# Fitting a Nanobody to a Bacterial YCII-Related Protein

A largely helical surface that mixes charged and nonpolar side chains poses a chemical problem: a binder must cover the nonpolar atoms while giving any polar group it buries a partner in place of water. The target here, a bacterial YCII-related domain-containing protein, presented such a surface to a nanobody. All structures and binding effects were computed, and none was checked by experiment.

Target sequence: MPELEQFLYVLRPARVEMITEGPTDREQEVVGRHFQHLKHLAADGIVLMAGRTSDSGADTMGHVVFEAESATAARRLMESDPAIIDGVMTATFYPYRVAVTGGAFAGKEHG

Starting nanobody: QVQLQESGGGLVQAGGSLRLSCTTSGLTRLILSLSWFRQAPGEEREFVGAIQLGVDDTDYADSVKGRFTISRDNAKNTFYLQMNSLKTEDTAVYYCAAAKSFYSSSERDYDYWGQGTQVTVSS

Here is the predicted structure of the unmutated complex.
């Protein structure tokens, strides 16, 4: 079957001060590579969406919804995220199902 | 307090070049990206290009790719837009903007804005 499965990982800062006070130079570099990584995966059709809550507090979290051929492949992909590799963020992994999509979502991308 | 000020605008002939500067002050460590937007009369502001701080990854609107280049001089707290091969369609007020997040093509994702600098491209 050529159909892919869907997954989610939820990211949280390992050090809350990265959000409340700003990243260190190291954190800023790692977060930049994390963003590059997500952009590349989105361009390849692997990441379906990624986002972050707009709050500035300790409960800030990011989300990556993506496709993979299996849970094993999906976990390997999550573990390849620079933010996770370098310990700037931690992640929780979930099997996932996109239930509803909005048509307006596609019209806001710039490309 | 965060302040952004654009300079370097002016009148230039089509095919020419111009470099805009955005001088930044009061930027906190919370600022993660800097962007250029532009607005022609009667139109909404449109994304031109951006830089993600830390890795200096850049991205551009399709209409300017290959002609415009973004760079920074950290020692001068200055963010640049080098505009080459200018077209009359590039005529607009150019704004720099800063965000506490990854860059985006949506103007509402930006927390701080400059006052703008006029670029006029004549044929």

Residues are numbered sequentially along each chain, without an antibody numbering scheme. Each candidate was made by mutating the nanobody's binding loops (CDRs) in the best design so far.

## CDR1 and CDR3

The first candidate carried I31Q/F102M. The starting design had no reliable placement on the target, so neither Ile31 nor Phe102 had assignable contacts. The pair was predicted to be harmful. Placement remained uncertain, leaving no structural explanation.

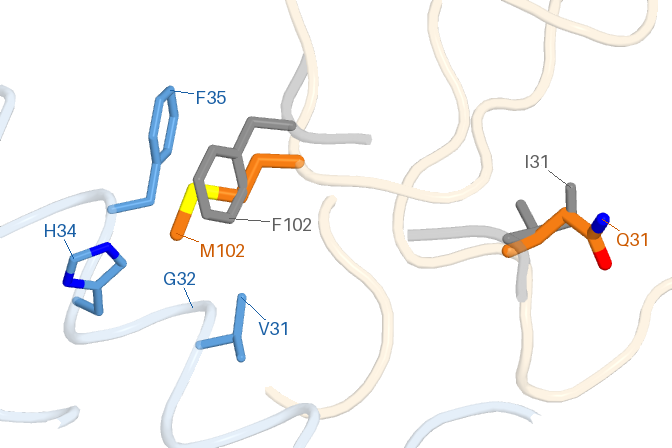
I31Q/F102M near target Val31, His34 and Phe35, with old side chains gray, new ones orange and target residues blue. Dashes in these pictures mark polar contacts in a single prediction; the text counts only contacts that most of the models share.

F102H alone exchanged the same phenyl ring for a smaller, more polar imidazole. It was expected to hurt. Hydrophobic surface may have mattered here, but no dependable complex emerged to support that idea.

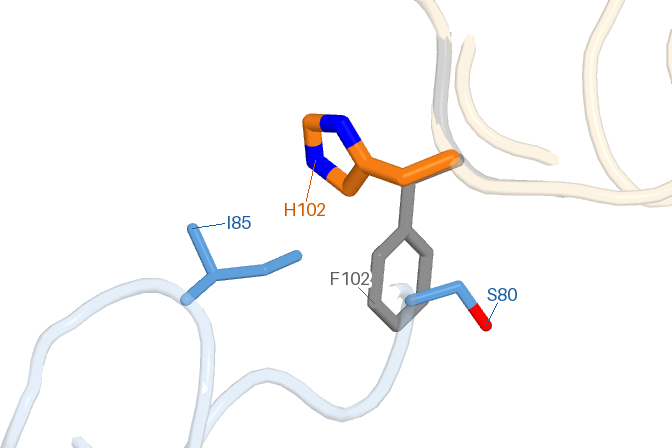
F102H near target Ser80 and Ile85, with the old binder laid onto the new pose.

T28V/K100R altered Thr28 in CDR1 and Lys100 in CDR3, whose partners were likewise unknown. Predicted to boost binding, it became the best design so far. Binder Arg100 hydrogen-bonded to the backbone of target Ile19 and, through its own backbone, to target Arg52, while Val28 made no lasting contact. Arginine's broad array of hydrogen-bond donors plausibly helped anchor the loop, although neither mutation was tried alone.

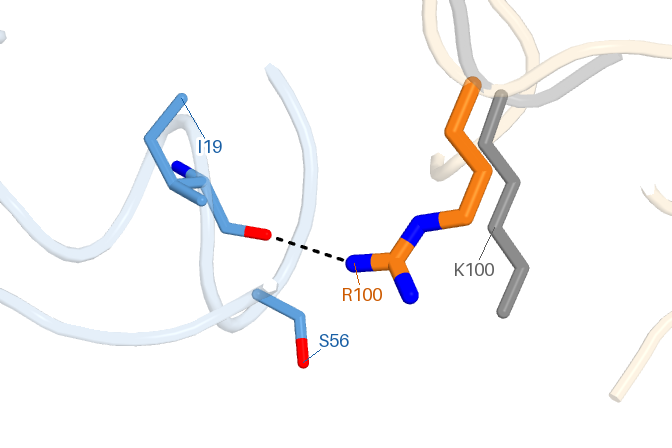
K100R beside target Ile19 and Ser56.

## Along the target helix and its preceding loop

R29H/L53Q replaced Arg29, which grazed target Glu21, Gly22 and Pro23, and Leu53, which rested against target Gln28. The combination was predicted to destabilize the complex severely, and the nanobody lost its defined position. Removing a positive charge near acidic residues, a nonpolar contact, or both could have been responsible.

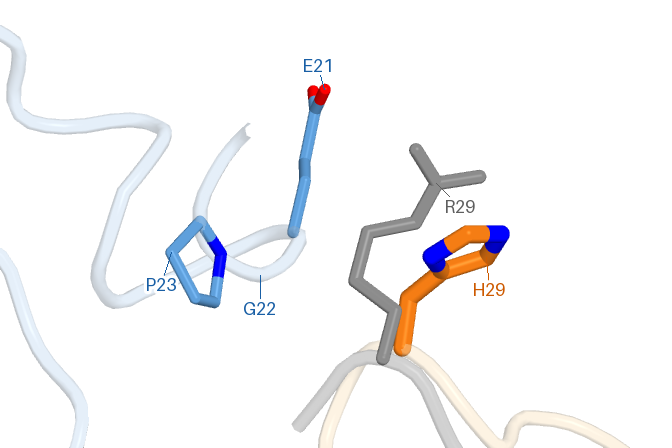
R29H beside target Glu21, Gly22 and Pro23.

Binder Val55 lay against Gly32, Arg33 and Gln36 of the target helix, and V55I lengthened it by one carbon. This was predicted to diminish binding. No reliable placement remained, perhaps because valine already filled the available space.

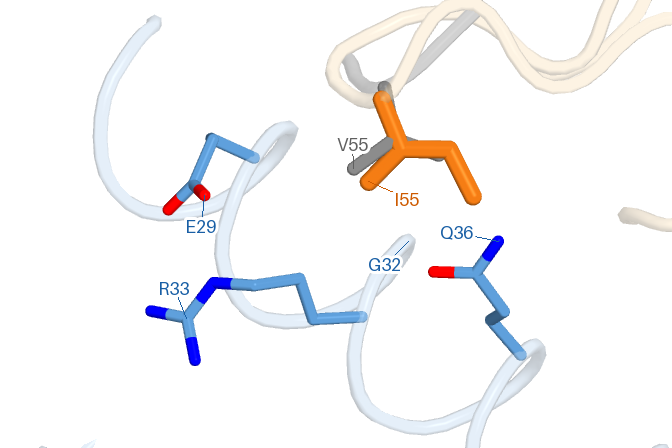
V55I with target Gly32, Arg33 and Gln36.

L30W/Q52H put rings in place of Leu30, which contacted target Glu21, and Gln52, which contacted target Phe35. Together they were expected to hurt. Yet Trp30 added target Thr20, His52 added target Val31 and Gly32, and the backbone of binder Ile31 hydrogen-bonded to target Gln28. These gains did not explain the result.

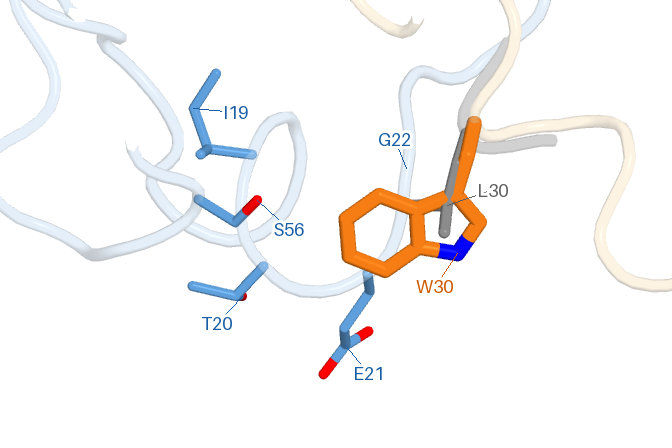
L30W near target Thr20, Glu21 and Gly22.

V55L changed the valine facing target Gly32, Arg33 and Gln36 to a longer side chain that branches farther from the backbone. It was predicted to be harmful and left the binding geometry unresolved. Since isoleucine had behaved similarly, size seemed a likelier cause than branching.

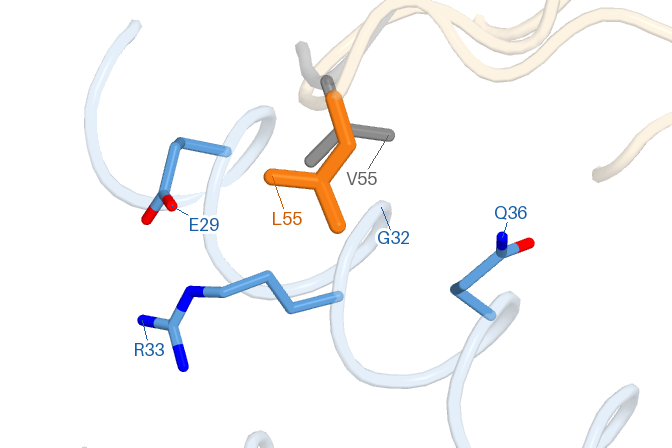
V55L with target Gly32, Arg33 and Gln36.

In R29K/Y103H, the outgoing Arg29 skimmed target residues 21 to 23, while Tyr103 leaned on target Phe35 and hydrogen-bonded to target Lys39. The prediction was diminished binding. Lys29 kept the light contacts and His103 still met Phe35, but the bond to Lys39 disappeared. Histidine probably lacked the reach of tyrosine's hydroxyl, though the lysine mutation may also have contributed.

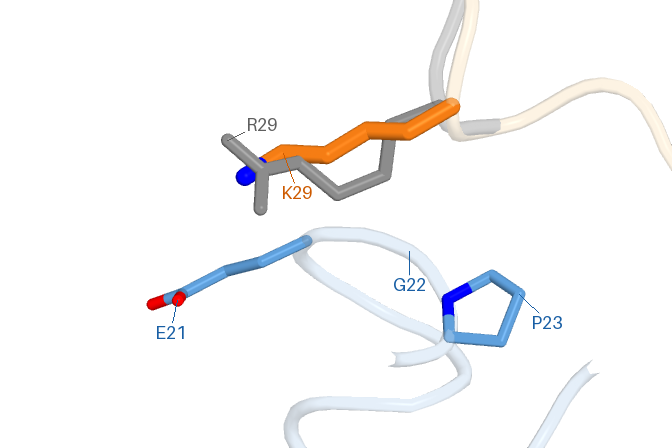
R29K beside target Glu21, Gly22 and Pro23.

L30R/F102L replaced the leucine against target Glu21 and the phenylalanine against target His34 and Phe35. This candidate was expected to hurt badly, and its contacts could no longer be assigned. Loss of aromatic packing would fit the earlier results at binder position 102, but its share could not be separated from that of Arg30.

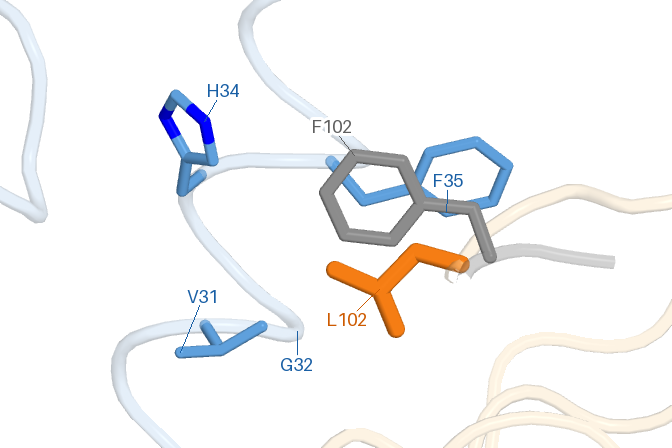
F102L near target His34 and Phe35, with the variant laid onto the earlier design's pose.

L53Q/V55I combined two CDR2 mutations, at the leucine touching target Gln28 and the valine touching target Gly32, Arg33 and Gln36. Strong destabilization was predicted, with no settled placement. The penalty exceeded that of V55I alone, suggesting that a polar amide substituted poorly for Leu53.

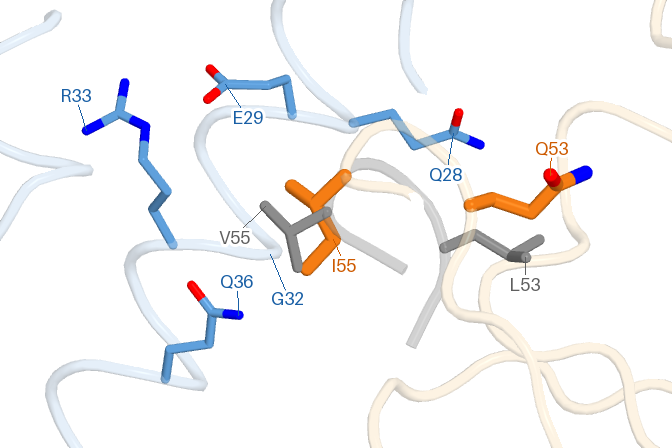
L53Q/V55I with target Gln28, Gly32, Arg33 and Gln36.

Q52M exchanged the amide of binder Gln52, which lay against target Phe35, for a flexible thioether. It was predicted to boost binding greatly and was carried forward. Met52 covered target Val31, Gly32 and Phe35. Elsewhere, binder Arg29 gained a salt bridge with target Asp25, and binder Asp57 a hydrogen bond to target Gln36.

Glycine leaves a hollow on a helix surface, and methionine probably filled this one without burying a strongly polar group. His52 had reached the same residues in an unfavorable pair, which hinted that the chemistry of the contact mattered as well as its presence.

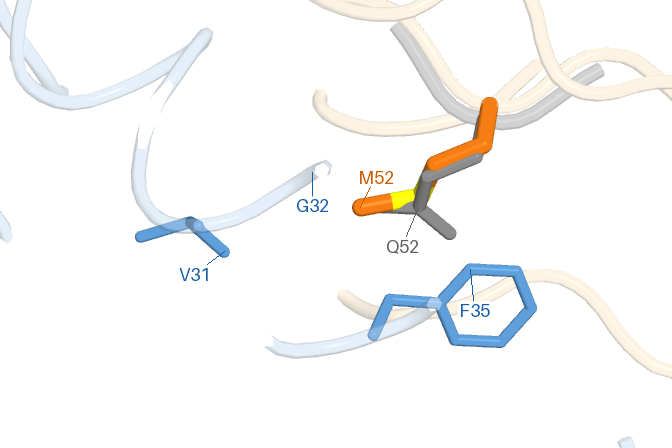
Q52M against target Val31, Gly32 and Phe35.

## In and around the CDR1 and CDR2 contacts

L34M changed a CDR1 leucine that had no persistent contact with the target. It was predicted to be harmless but of no benefit, and was not kept. Met34 also found no steady partner, which probably accounted for the indifference.

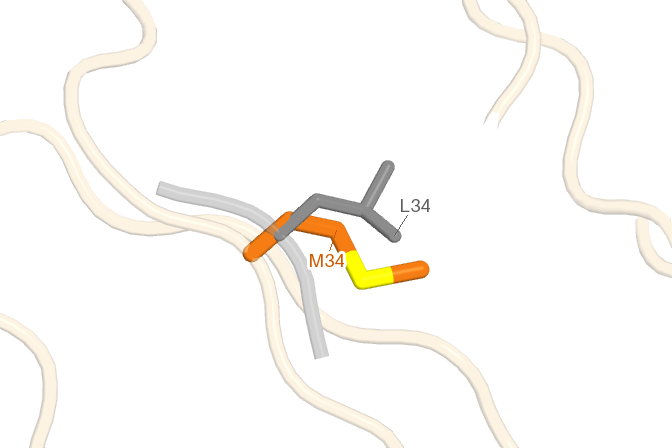
L34M, with no target residue close enough to be drawn.

G54L added a bulky side chain where binder Gly54 brushed target Gln28 and Glu29. The mutation was predicted to be very harmful. Leu54 pressed against target Asp25 and Gln28, and binder Ile31, Leu32 and Phe102 gained contacts. However, binder Arg29 lost a hydrogen bond to the backbone of target Pro23, binder Leu32 left that proline, and Met52 left target Gly32. The bulk apparently shifted the nanobody away from a better fit.

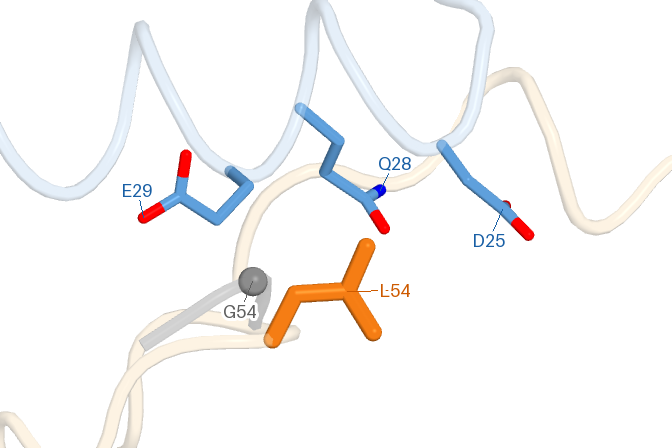
G54L beside target Asp25, Gln28 and Glu29.

L30M/G54A added only a methyl group at that glycine and also replaced Leu30, now in slight contact with target Glu21 and Gly22. It was expected to hurt. Both new residues packed more closely on their neighbors, but binder Leu53 lost target Gln28. Binder Arg29 also gave up its salt bridge and moved its hydrogen bond from the backbone of target Pro23 to that of Glu21. Crowding at position 54 was again plausible, though not isolated.

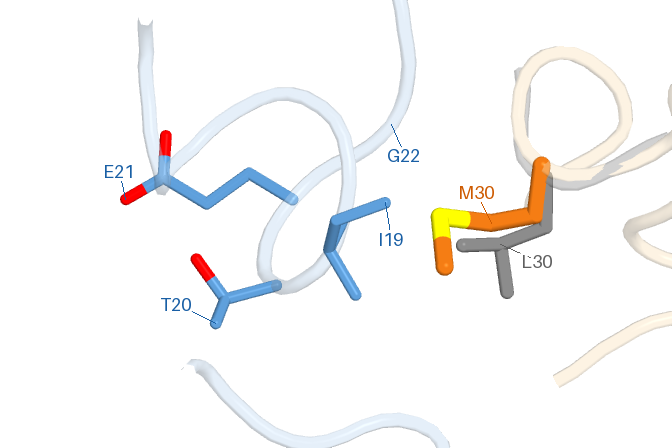
L30M near target Thr20, Glu21 and Gly22.

L53F/V55Y placed aromatic rings where Leu53 met target Gln28 and Val55 met target Gly32, Arg33 and Gln36. Binding was predicted to diminish sharply. The rings kept those partners, but binder Asp57 no longer packed against target Gln36. Larger side chains may have propped CDR2 away from the helix.

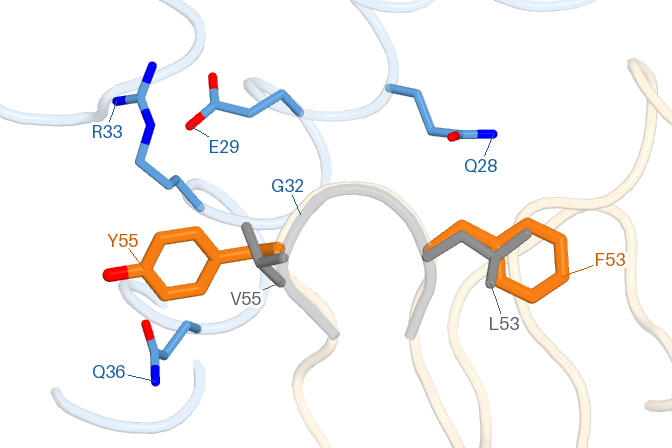
L53F/V55Y with target Gln28, Gly32, Arg33 and Gln36.

## Around target Ile19 and Arg52

L32F/S101D changed Leu32, which rested on target Pro23, and Ser101, which had no steady partner. The pair was predicted to stabilize the complex and entered the best design so far. Phe32 spanned target Pro23 and Val31, while Asp101 formed a salt bridge with target Arg52. Wider nonpolar coverage and complementary charge were both reasonable sources of the gain.

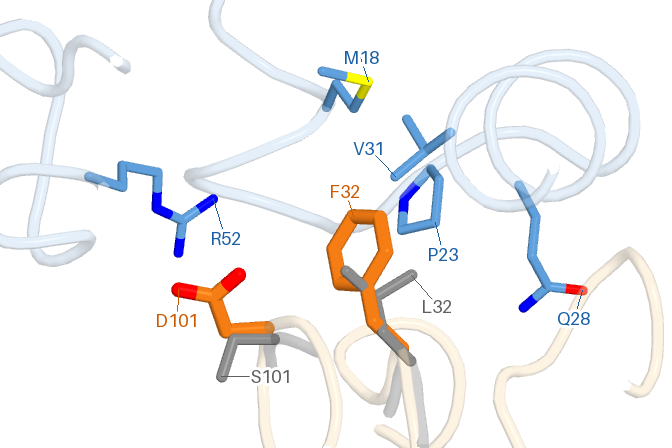
L32F/S101D with target Pro23, Val31 and Arg52.

R100P/F102L replaced the arginine bonded to the backbone of target Ile19 and the phenylalanine now touching target His34, Phe35 and Leu38. It was expected to hurt greatly. Pro100 merely grazed target Arg52, Leu102 retained only Phe35, and binder Leu30 lost its packing on target Glu21. Proline cannot donate a hydrogen bond and leucine covers less surface than phenylalanine, so both probably contributed.

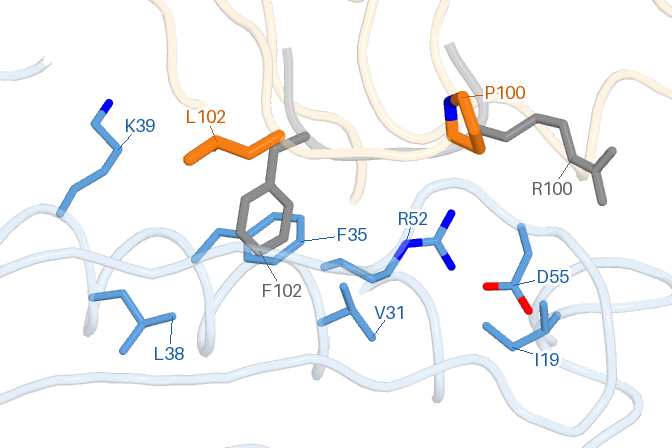
R100P/F102L with target Ile19, Phe35, Leu38 and Arg52.

L30R/D101W exchanged the leucine on target Glu21 and the aspartate paired with target Arg52. The predicted effect was harmful. Arg30 made only glancing contacts, whereas Trp101 spread over target Ile19, Val31, Arg52 and Met89, and binder Ile31 and Phe32 gained contacts. The salt bridge vanished, however, as did the bond from binder Arg29 to target Pro23 and the contact of Phe102 with target Leu38. The extra packing seemingly could not repay these losses.

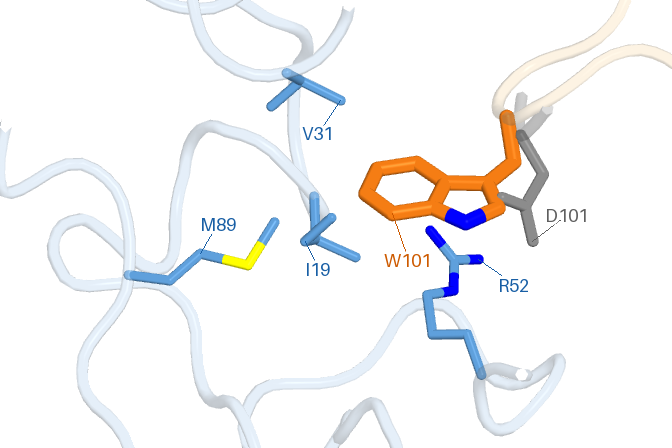
D101W among target Ile19, Val31, Arg52 and Met89.

R100V/D101T put short, branched residues in place of the arginine bonded to target Ile19 and the aspartate bridging to target Arg52. It was predicted to destabilize the complex greatly. Val100 made a backbone hydrogen bond to Arg52 and Thr101 lay against it, but both original interactions were gone. Proximity was probably a poor substitute for arginine's reach and aspartate's charge.

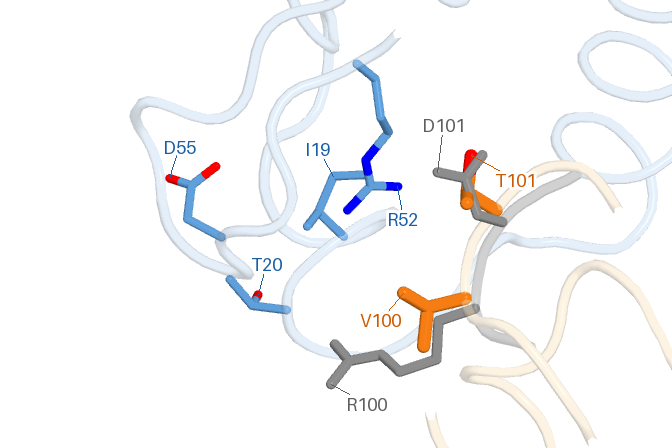
R100V/D101T near target Ile19, Thr20 and Arg52.

## The whole interface

The best design overall carried T28V/L32F/Q52M/K100R/S101D. Together these mutations were predicted to boost binding greatly over the start, and the modeled interface was well defined.

Final sequence: QVQLQESGGGLVQAGGSLRLSCTTSGLVRLIFSLSWFRQAPGEEREFVGAIMLGVDDTDYADSVKGRFTISRDNAKNTFYLQMNSLKTEDTAVYYCAAARDFYSSSERDYDYWGQGTQVTVSS

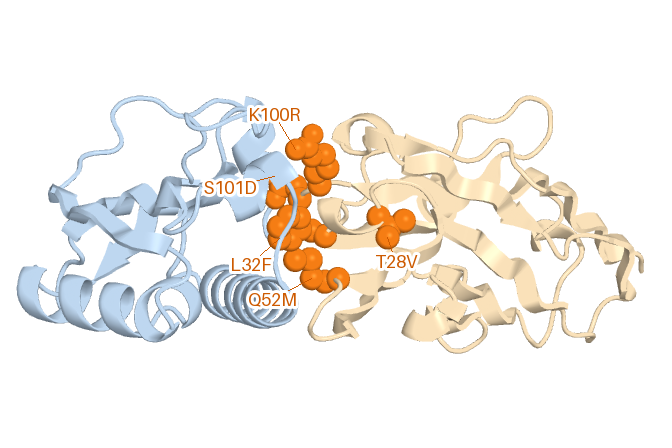
The final complex, with the target pale blue, the binder pale orange and side chains that differ from the start as orange spheres.

The predictions favored a nonpolar center around target Phe35, built from binder Met52, Phe102 and Tyr103, with Phe32 covering target Pro23 and Val31. Methionine at position 52 had the clearest support, as the only improvement made by a single mutation.

Around that center they favored matched polar groups: binder Arg29 with target Asp25, Arg100 with the backbone of target Ile19, Asp101 with target Arg52, and Tyr103 with target Lys39. Binder Asp57, never mutated, engaged target Gln36 and Lys39.

Close to the helix, the predictions favored retaining binder Leu53, Gly54 and Val55, and no candidate replacing Leu30 did better. They disfavored added bulk at binder positions 54 and 55, loss of the phenyl ring at 102, and trading salt bridges or hydrogen bonds for more packing.